Interviewer: The target is a KTSC domain-containing protein from Ferrovibrio, possibly just one domain of it, and the binder is an antibody Fv.

Target: MALTKLVMNPVKSSNLSAVGYDPESKTMRVEFNGGARHDYSGITPEQFTDFMSAESKGKHFHKNFRSRSSKPVRDTD

Starting heavy and light chains: VH: EVQLVESGGGLVQPGGSLRLSCAASGYTFSTYSIHWVRQAPGKGLEWIGGIRPSDGNTIFSPKFKGRFTISADTSKNTAYLQMNSLRAEDTAVYYCARVDDALAIDYWGQGTLVTVSS VL: DIQMTQSPSSLSASVGDRVTITCRASSSVFQSLFHWYQQKPGKAPKLLIYSTSKLQSGVPSRFSGSRSGTDFTLTISSLQPEDFATYYCQQINVVPIGWTFGQGTKVEIK

Predicted starting complex, target first:
């Protein structure tokens, strides 16, 4: 299944608006305020659940994921 | 070797409270989440919730949120399950469990029995 | 939301038999988040197979796991006396987060 149809879940954050995750490919998709989406690879299920349980998802993302390589998501649908 | 040792189980009356402890050793405590799973006598396994010790973030099965709380003390390599307003149906063996990056439970403690009876 | 049907509830088999245990997972299942546990009487469970088909360290190669659609299967290719135990499947949901266990299958040696 192509990741372009990954289910995105709204989040409350000053920087992020939604997050999606595919445990099969270990891909986390982040939508930023403003609408841009980026894919982060190599994200384990434990790392994703830890992120989703964080009190501040913005701070957690900044600390743990922002400096990782990512790929911009193109809207091909 | 990784070891998880539960303690604090025992007999308690309905409406009472009990705190269980899970002492961890043989690994870096802060790098793995600790979860609690229970098993009523003769029954299957039921997930309660978990904690990431490094930042204290918790998750709970909706069934238990509000009556049970989970905490951790990284200076003692120990996680805790605080159980309040106990009922007869809470009678079970309570296990602490280490959760790996695939969300599998790769190590279990031996369990501690909690009996809720008048 | 998540419902799993584990079958059979119990079985009896002879040493050397091929034993198959099935869990039907929900349609939201991820094979990387599906695991099997073995529990012997009076003992804590132990992890047997993780992510559908990967053997945990120290688990004999007679154990295997597979998937067809939402049906997950644990197979013991040649049952040994030490395999007398109850086996549990587990599905994990990530949004919302939840660990769900099957009700268990008790394997008895004839």

Which site are we discussing?

Designer: A helical stretch around P45 to S53, with neighbouring strand and loop residues including Y21 to K26. Numbering is sequential along each chain, with no antibody scheme. All structures and outcomes here are computed, and none has been confirmed by experiment.

Interviewer: What happens with light F30D and L33M, in CDR-L1?

Designer: They are predicted to destabilize the complex. A ring gives way to an acid, and leucine to a more flexible chain. Neither the starting design nor this variant docks reliably, so contacts cannot explain the difference.

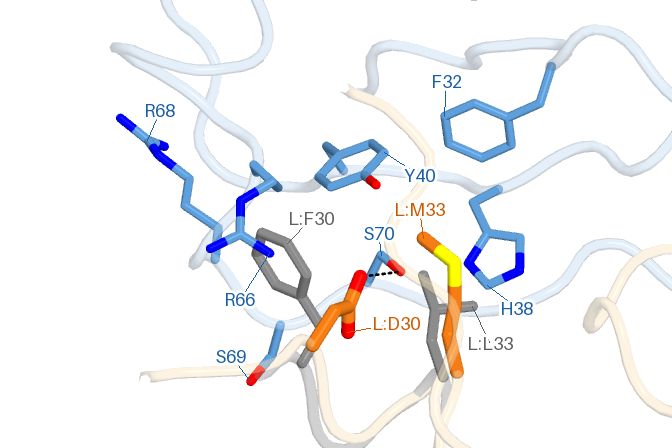
Light F30D and L33M near target F32, H38 and R66, with old side chains gray, new ones orange and target residues blue. Each close-up shows one of several predicted models, with close polar atoms joined by dashes; the description keeps to bonds found in a majority of the models.

Interviewer: And heavy N57L in CDR-H2 with D101G in CDR-H3?

Designer: Predicted affinity falls. Both edits remove polar groups, but the binder's placement stays uncertain.

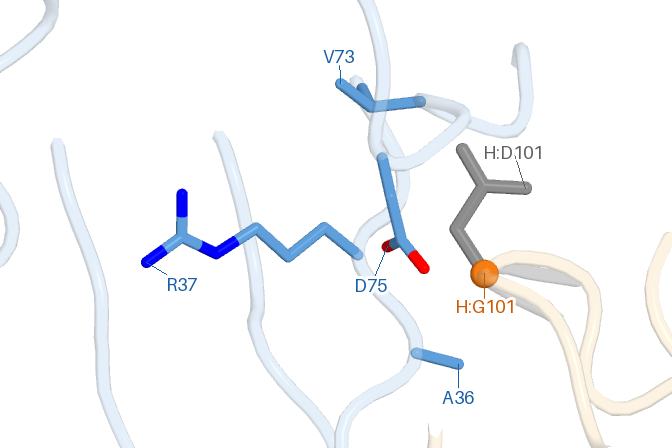
Heavy D101G with target A36, R37, V73 and D75.

Interviewer: What about heavy S33T in CDR-H1 with light L33F?

Designer: That pair is predicted to be damaging. Each adds bulk, and no dependable interface emerges.

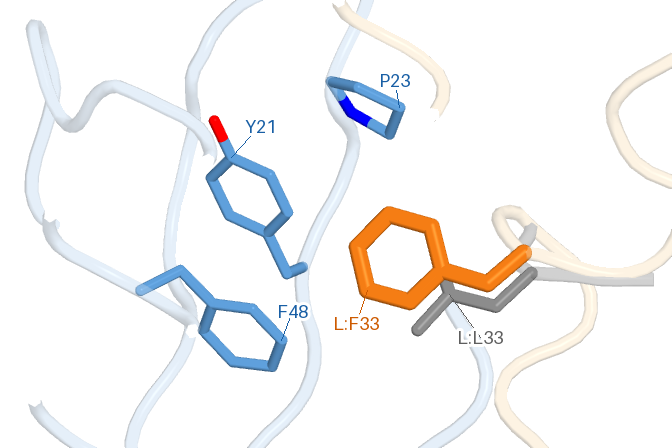
Light L33F with target Y21, P23 and F48.

Interviewer: Heavy R52V and N57D, both in CDR-H2?

Designer: They are predicted to destabilize the complex. The loop becomes more negative, with its position on the target unresolved.

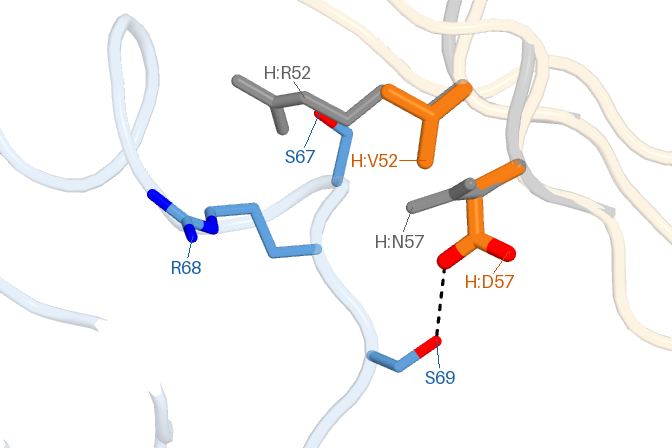
Heavy R52V and N57D with target S67, R68 and S69.

Interviewer: How do heavy R52Y and I59S fare?

Designer: Predicted affinity drops. CDR-H2 trades a positive charge for a ring and shortens a hydrophobic side chain, without settling anywhere.

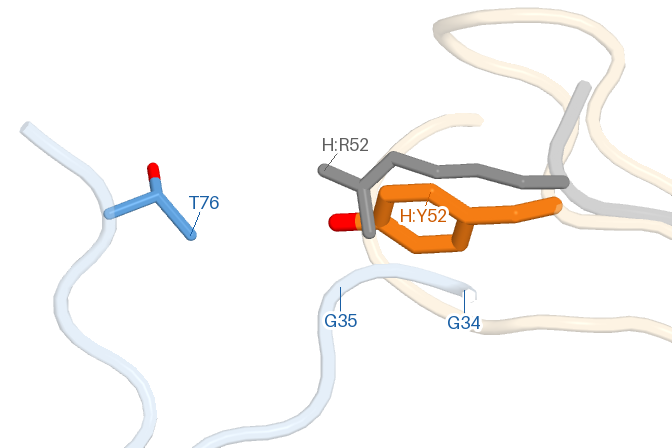
Heavy R52Y with target G34, G35 and T76.

Interviewer: And heavy L103A in CDR-H3 with light S32N in CDR-L1?

Designer: The prediction is that they are damaging. Alanine offers less hydrophobic surface, though the docking is too doubtful to blame that.

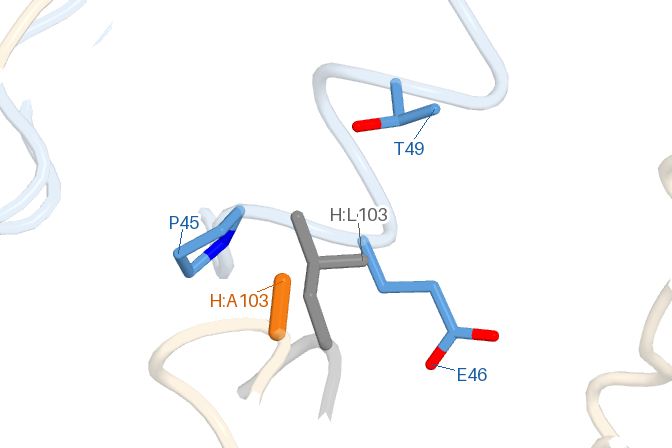
Heavy L103A with target P45, E46 and T49.

Interviewer: What if heavy R52Y comes with light L33P?

Designer: Predicted affinity falls. Proline restricts the loop's backbone, but no trustworthy contacts show whether that matters. The starting design remains the current lead.

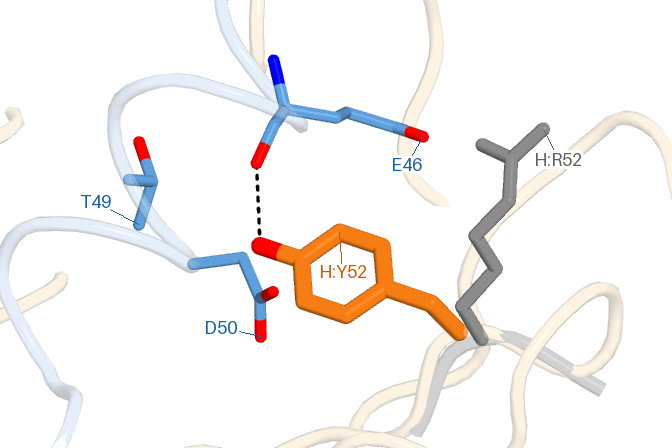
Heavy R52Y with target E46, T49 and D50.

Interviewer: What about heavy D100N in CDR-H3 with light S32L?

Designer: They are predicted to stabilize the complex, and this becomes the current lead. A defined interface appears, with light L32 against target Y21, P23 and F48, a hydrophobic patch suited to leucine. Heavy N100 makes no lasting target contact, though losing a negative charge might help near this acidic surface. The edits arrive together, so neither gets sole credit.

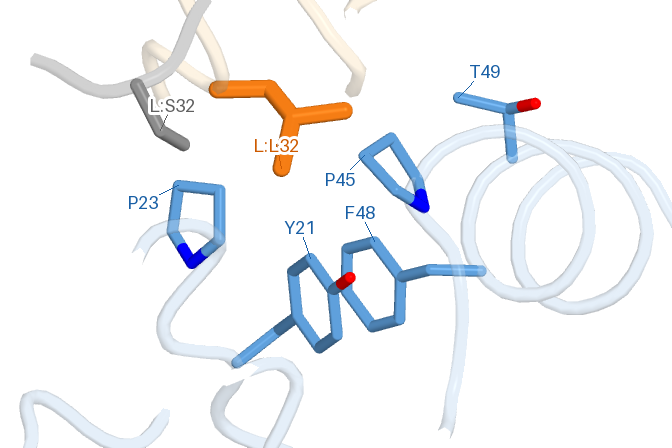
Light S32L with target Y21, P23 and F48.

Interviewer: Now heavy R52M with light F30G, L33I and, in CDR-L3, V94Y?

Designer: Predicted affinity falls sharply. In the current lead, heavy R52 forms salt bridges with target E46 and D50. Light F30 rests on target N9 and F48, light L33 on P23 and P45, and light V94 on F48 and M52. The variant removes the charge, reshapes those packing residues and no longer docks reliably. Any of the edits could be responsible.

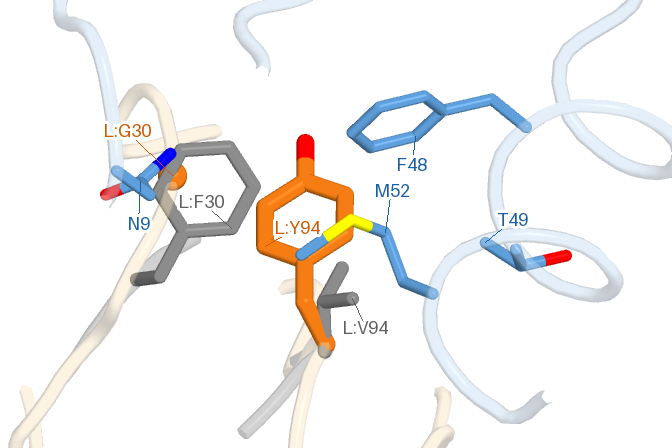
Light V94Y and F30G with target N9, F48, T49 and M52.

Interviewer: Heavy D101I with light I97L, in CDR-L3?

Designer: These are predicted to be very damaging. Heavy D101 only grazes target P45, while light I97 leans on target T49. Such modest contacts don't readily explain why the binder loses its defined position.

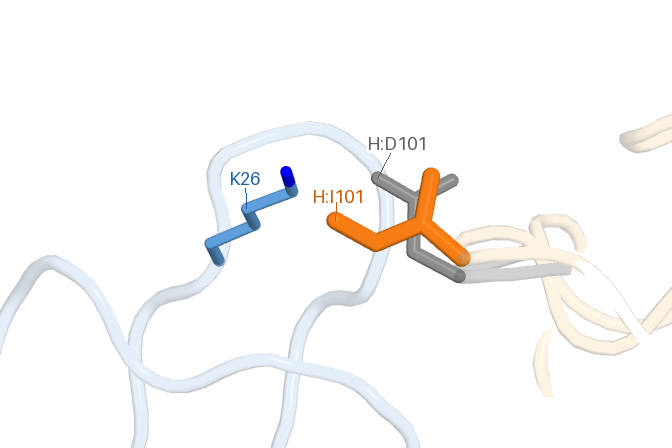
Heavy D101I with target K26.

Interviewer: How about light F30S and I97H?

Designer: They are predicted to destabilize the complex greatly. Hydrophobic residues that cover target N9, F48 and T49 become more polar, and the docking turns uncertain. Lost packing is a plausible cause.

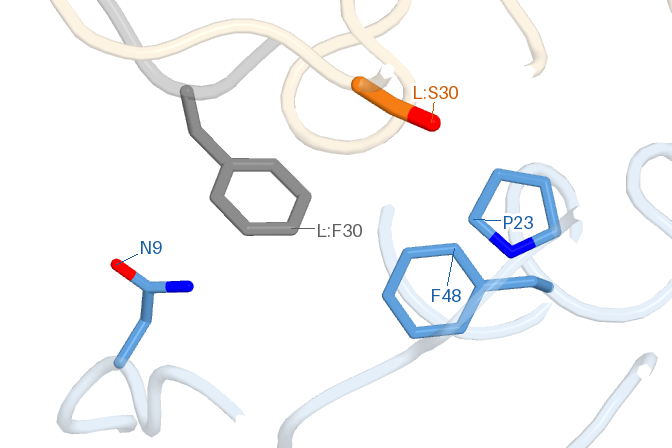
Light F30S with target N9, P23 and F48.

Interviewer: And light L32R with L33R?

Designer: Predicted affinity drops steeply. Between them, the leucines cover target Y21, P23, P45 and F48. Long, charged arginines probably suit that nonpolar surface poorly, even with acids nearby, and no reliable arrangement survives.

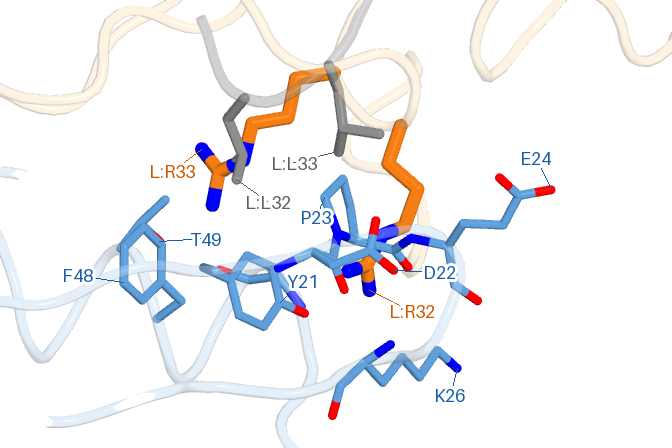
Light L32R and L33R with target Y21, P23, E24, P45 and F48.

Interviewer: What of heavy S33P, R52Y and L103I, plus light K54R in CDR-L2?

Designer: The combination is predicted to be severely damaging. In the current lead, heavy S33 hydrogen-bonds to target E46, heavy R52 pairs with E46 and D50, and heavy L103 lies against P45 and E46. Light K54 has no persistent contact. Proline has neither a hydroxyl nor a backbone NH to donate, and disturbing so much around target E46 may be why the docking becomes unreliable.

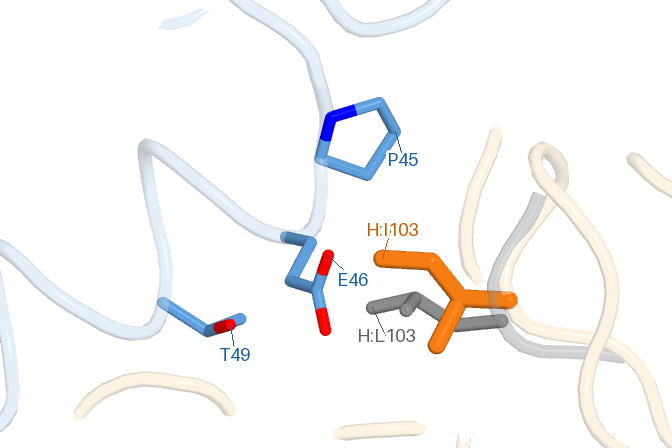
Heavy L103I with target P45, E46 and T49.

Interviewer: What do light F30Y and L32S do?

Designer: Predicted affinity rises substantially, making this the current lead. Light Y30 keeps phenylalanine's contact with target F48, leaves N9, and takes over Y21 and P23 from the leucine. The restored light S32 hydrogen-bonds to target E24. Elsewhere, heavy N57 gains a hydrogen bond to target D50, and heavy I59 meets T49 and S53. The ring apparently covers the hydrophobic patch while serine serves the acid beside it, so leucine at light 32 is dispensable here.

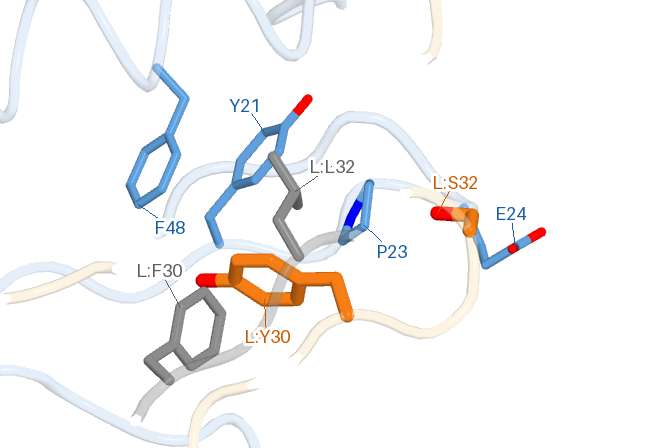
Light L32S and F30Y with target Y21, P23, E24 and F48.

Interviewer: And light Y30L with I92Q, in CDR-L3?

Designer: They are predicted to destabilize the complex severely, leaving no dependable placement. Light I92 only brushes target T49, whereas light Y30 spans Y21, P23 and F48. Losing the ring seems the likelier cause, though it isn't isolated.

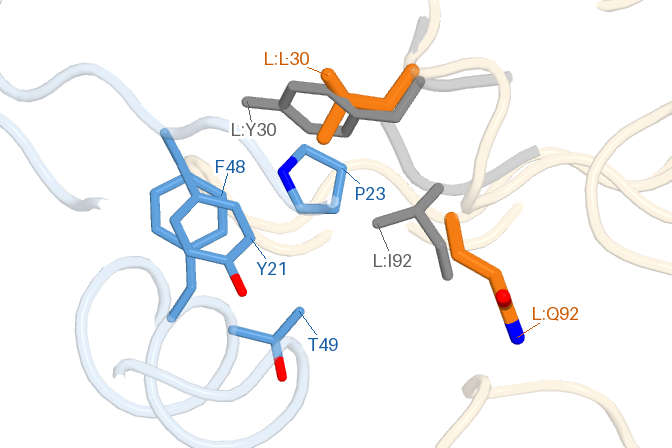
Light Y30L and I92Q with target Y21, P23, F48 and T49.

Interviewer: What about heavy R52Y, D55S and I59V in CDR-H2, with A102M in CDR-H3?

Designer: That set is predicted to be advantageous and becomes the current lead. Heavy Y52 gives up arginine's salt bridges, lies across target E46, T49 and D50, and hydrogen-bonds to T49. Heavy 55 and 102 previously had no stable contacts. Now S55 hydrogen-bonds to target D50, which aspartate would tend to repel, and the longer M102 reaches target K26 and P45. Heavy V59 leaves target T49 and just skims S53.

The binder also shifts. Heavy S33 gains a backbone hydrogen bond to target E46, and heavy N57 bonds to the backbone of D50 and rests on S53. Light Y30 loses target Y21 and F48. Since R52Y also appears in variants that fare worse, its value probably depends on its neighbours.

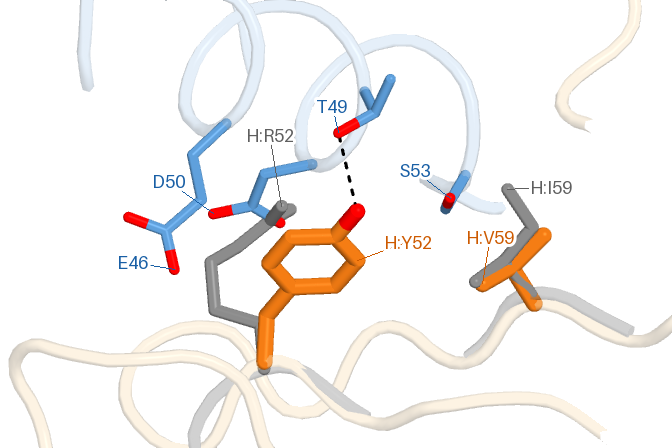
Heavy R52Y and I59V with target E46, T49, D50 and S53.

Interviewer: And heavy Y52T with light Q31K, in CDR-L1?

Designer: Predicted affinity falls a long way. Heavy T52 touches and hydrogen-bonds to target D50 but loses tyrosine's contacts with E46 and T49. Light V94 also leaves T49, while heavy S33 gains packing against E46. Light 31 keeps its backbone hydrogen bond to target E24, so reduced coverage of the helix is the likelier explanation, though lysine may contribute.

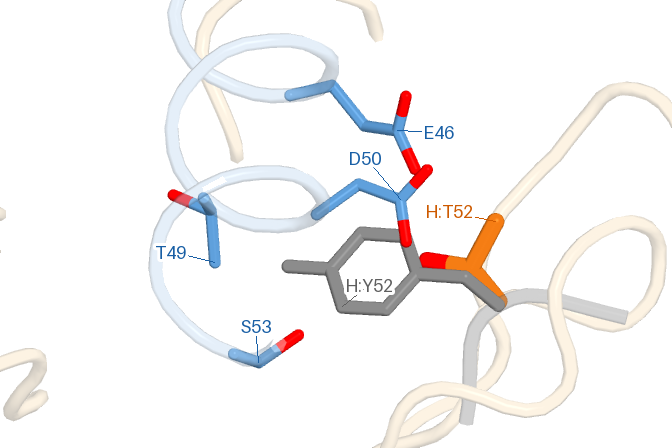
Heavy Y52T with target E46, T49, D50 and S53.

Interviewer: Which design is best overall?

Designer: The one carrying heavy R52Y, D55S, I59V, D100N and A102M with light F30Y. Its modelled interface is confident, and it is predicted to bind far better than the start.

Final heavy and light chains: VH: EVQLVESGGGLVQPGGSLRLSCAASGYTFSTYSIHWVRQAPGKGLEWIGGIYPSSGNTVFSPKFKGRFTISADTSKNTAYLQMNSLRAEDTAVYYCARVNDMLAIDYWGQGTLVTVSS VL: DIQMTQSPSSLSASVGDRVTITCRASSSVYQSLFHWYQQKPGKAPKLLIYSTSKLQSGVPSRFSGSRSGTDFTLTISSLQPEDFATYYCQQINVVPIGWTFGQGTKVEIK

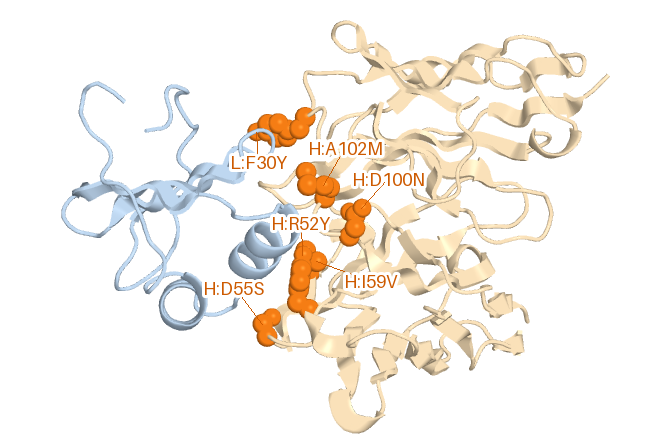
The final complex, with the target pale blue, the binder pale orange and side chains that differ from the start as orange spheres.

Interviewer: So what does this target want from a binder?

Designer: The predictions favor hydrogen-bond donors at its acids and hydrophobic cover beside them. On the heavy chain, that means small polar S33 at target E46, S55 and N57 at D50, and a tyrosine at 52 spanning E46, T49 and D50. Nonpolar heavy M102 and L103 cover target P45, while heavy D101 pairs backbones with E46 despite their like charges.

On the light chain, they favor a ring at 30 and leucine at 33 around target P23, with S32 and the backbone of Q31 bonding to E24. Branched, nonpolar light V94, V95 and I97 together cover target F48, T49 and M52.

They disfavor arginines over the hydrophobic patch, losing the ring at light 30, shrinking heavy 52 and placing proline at heavy 33. Each warning comes from combined edits, so it remains an inference.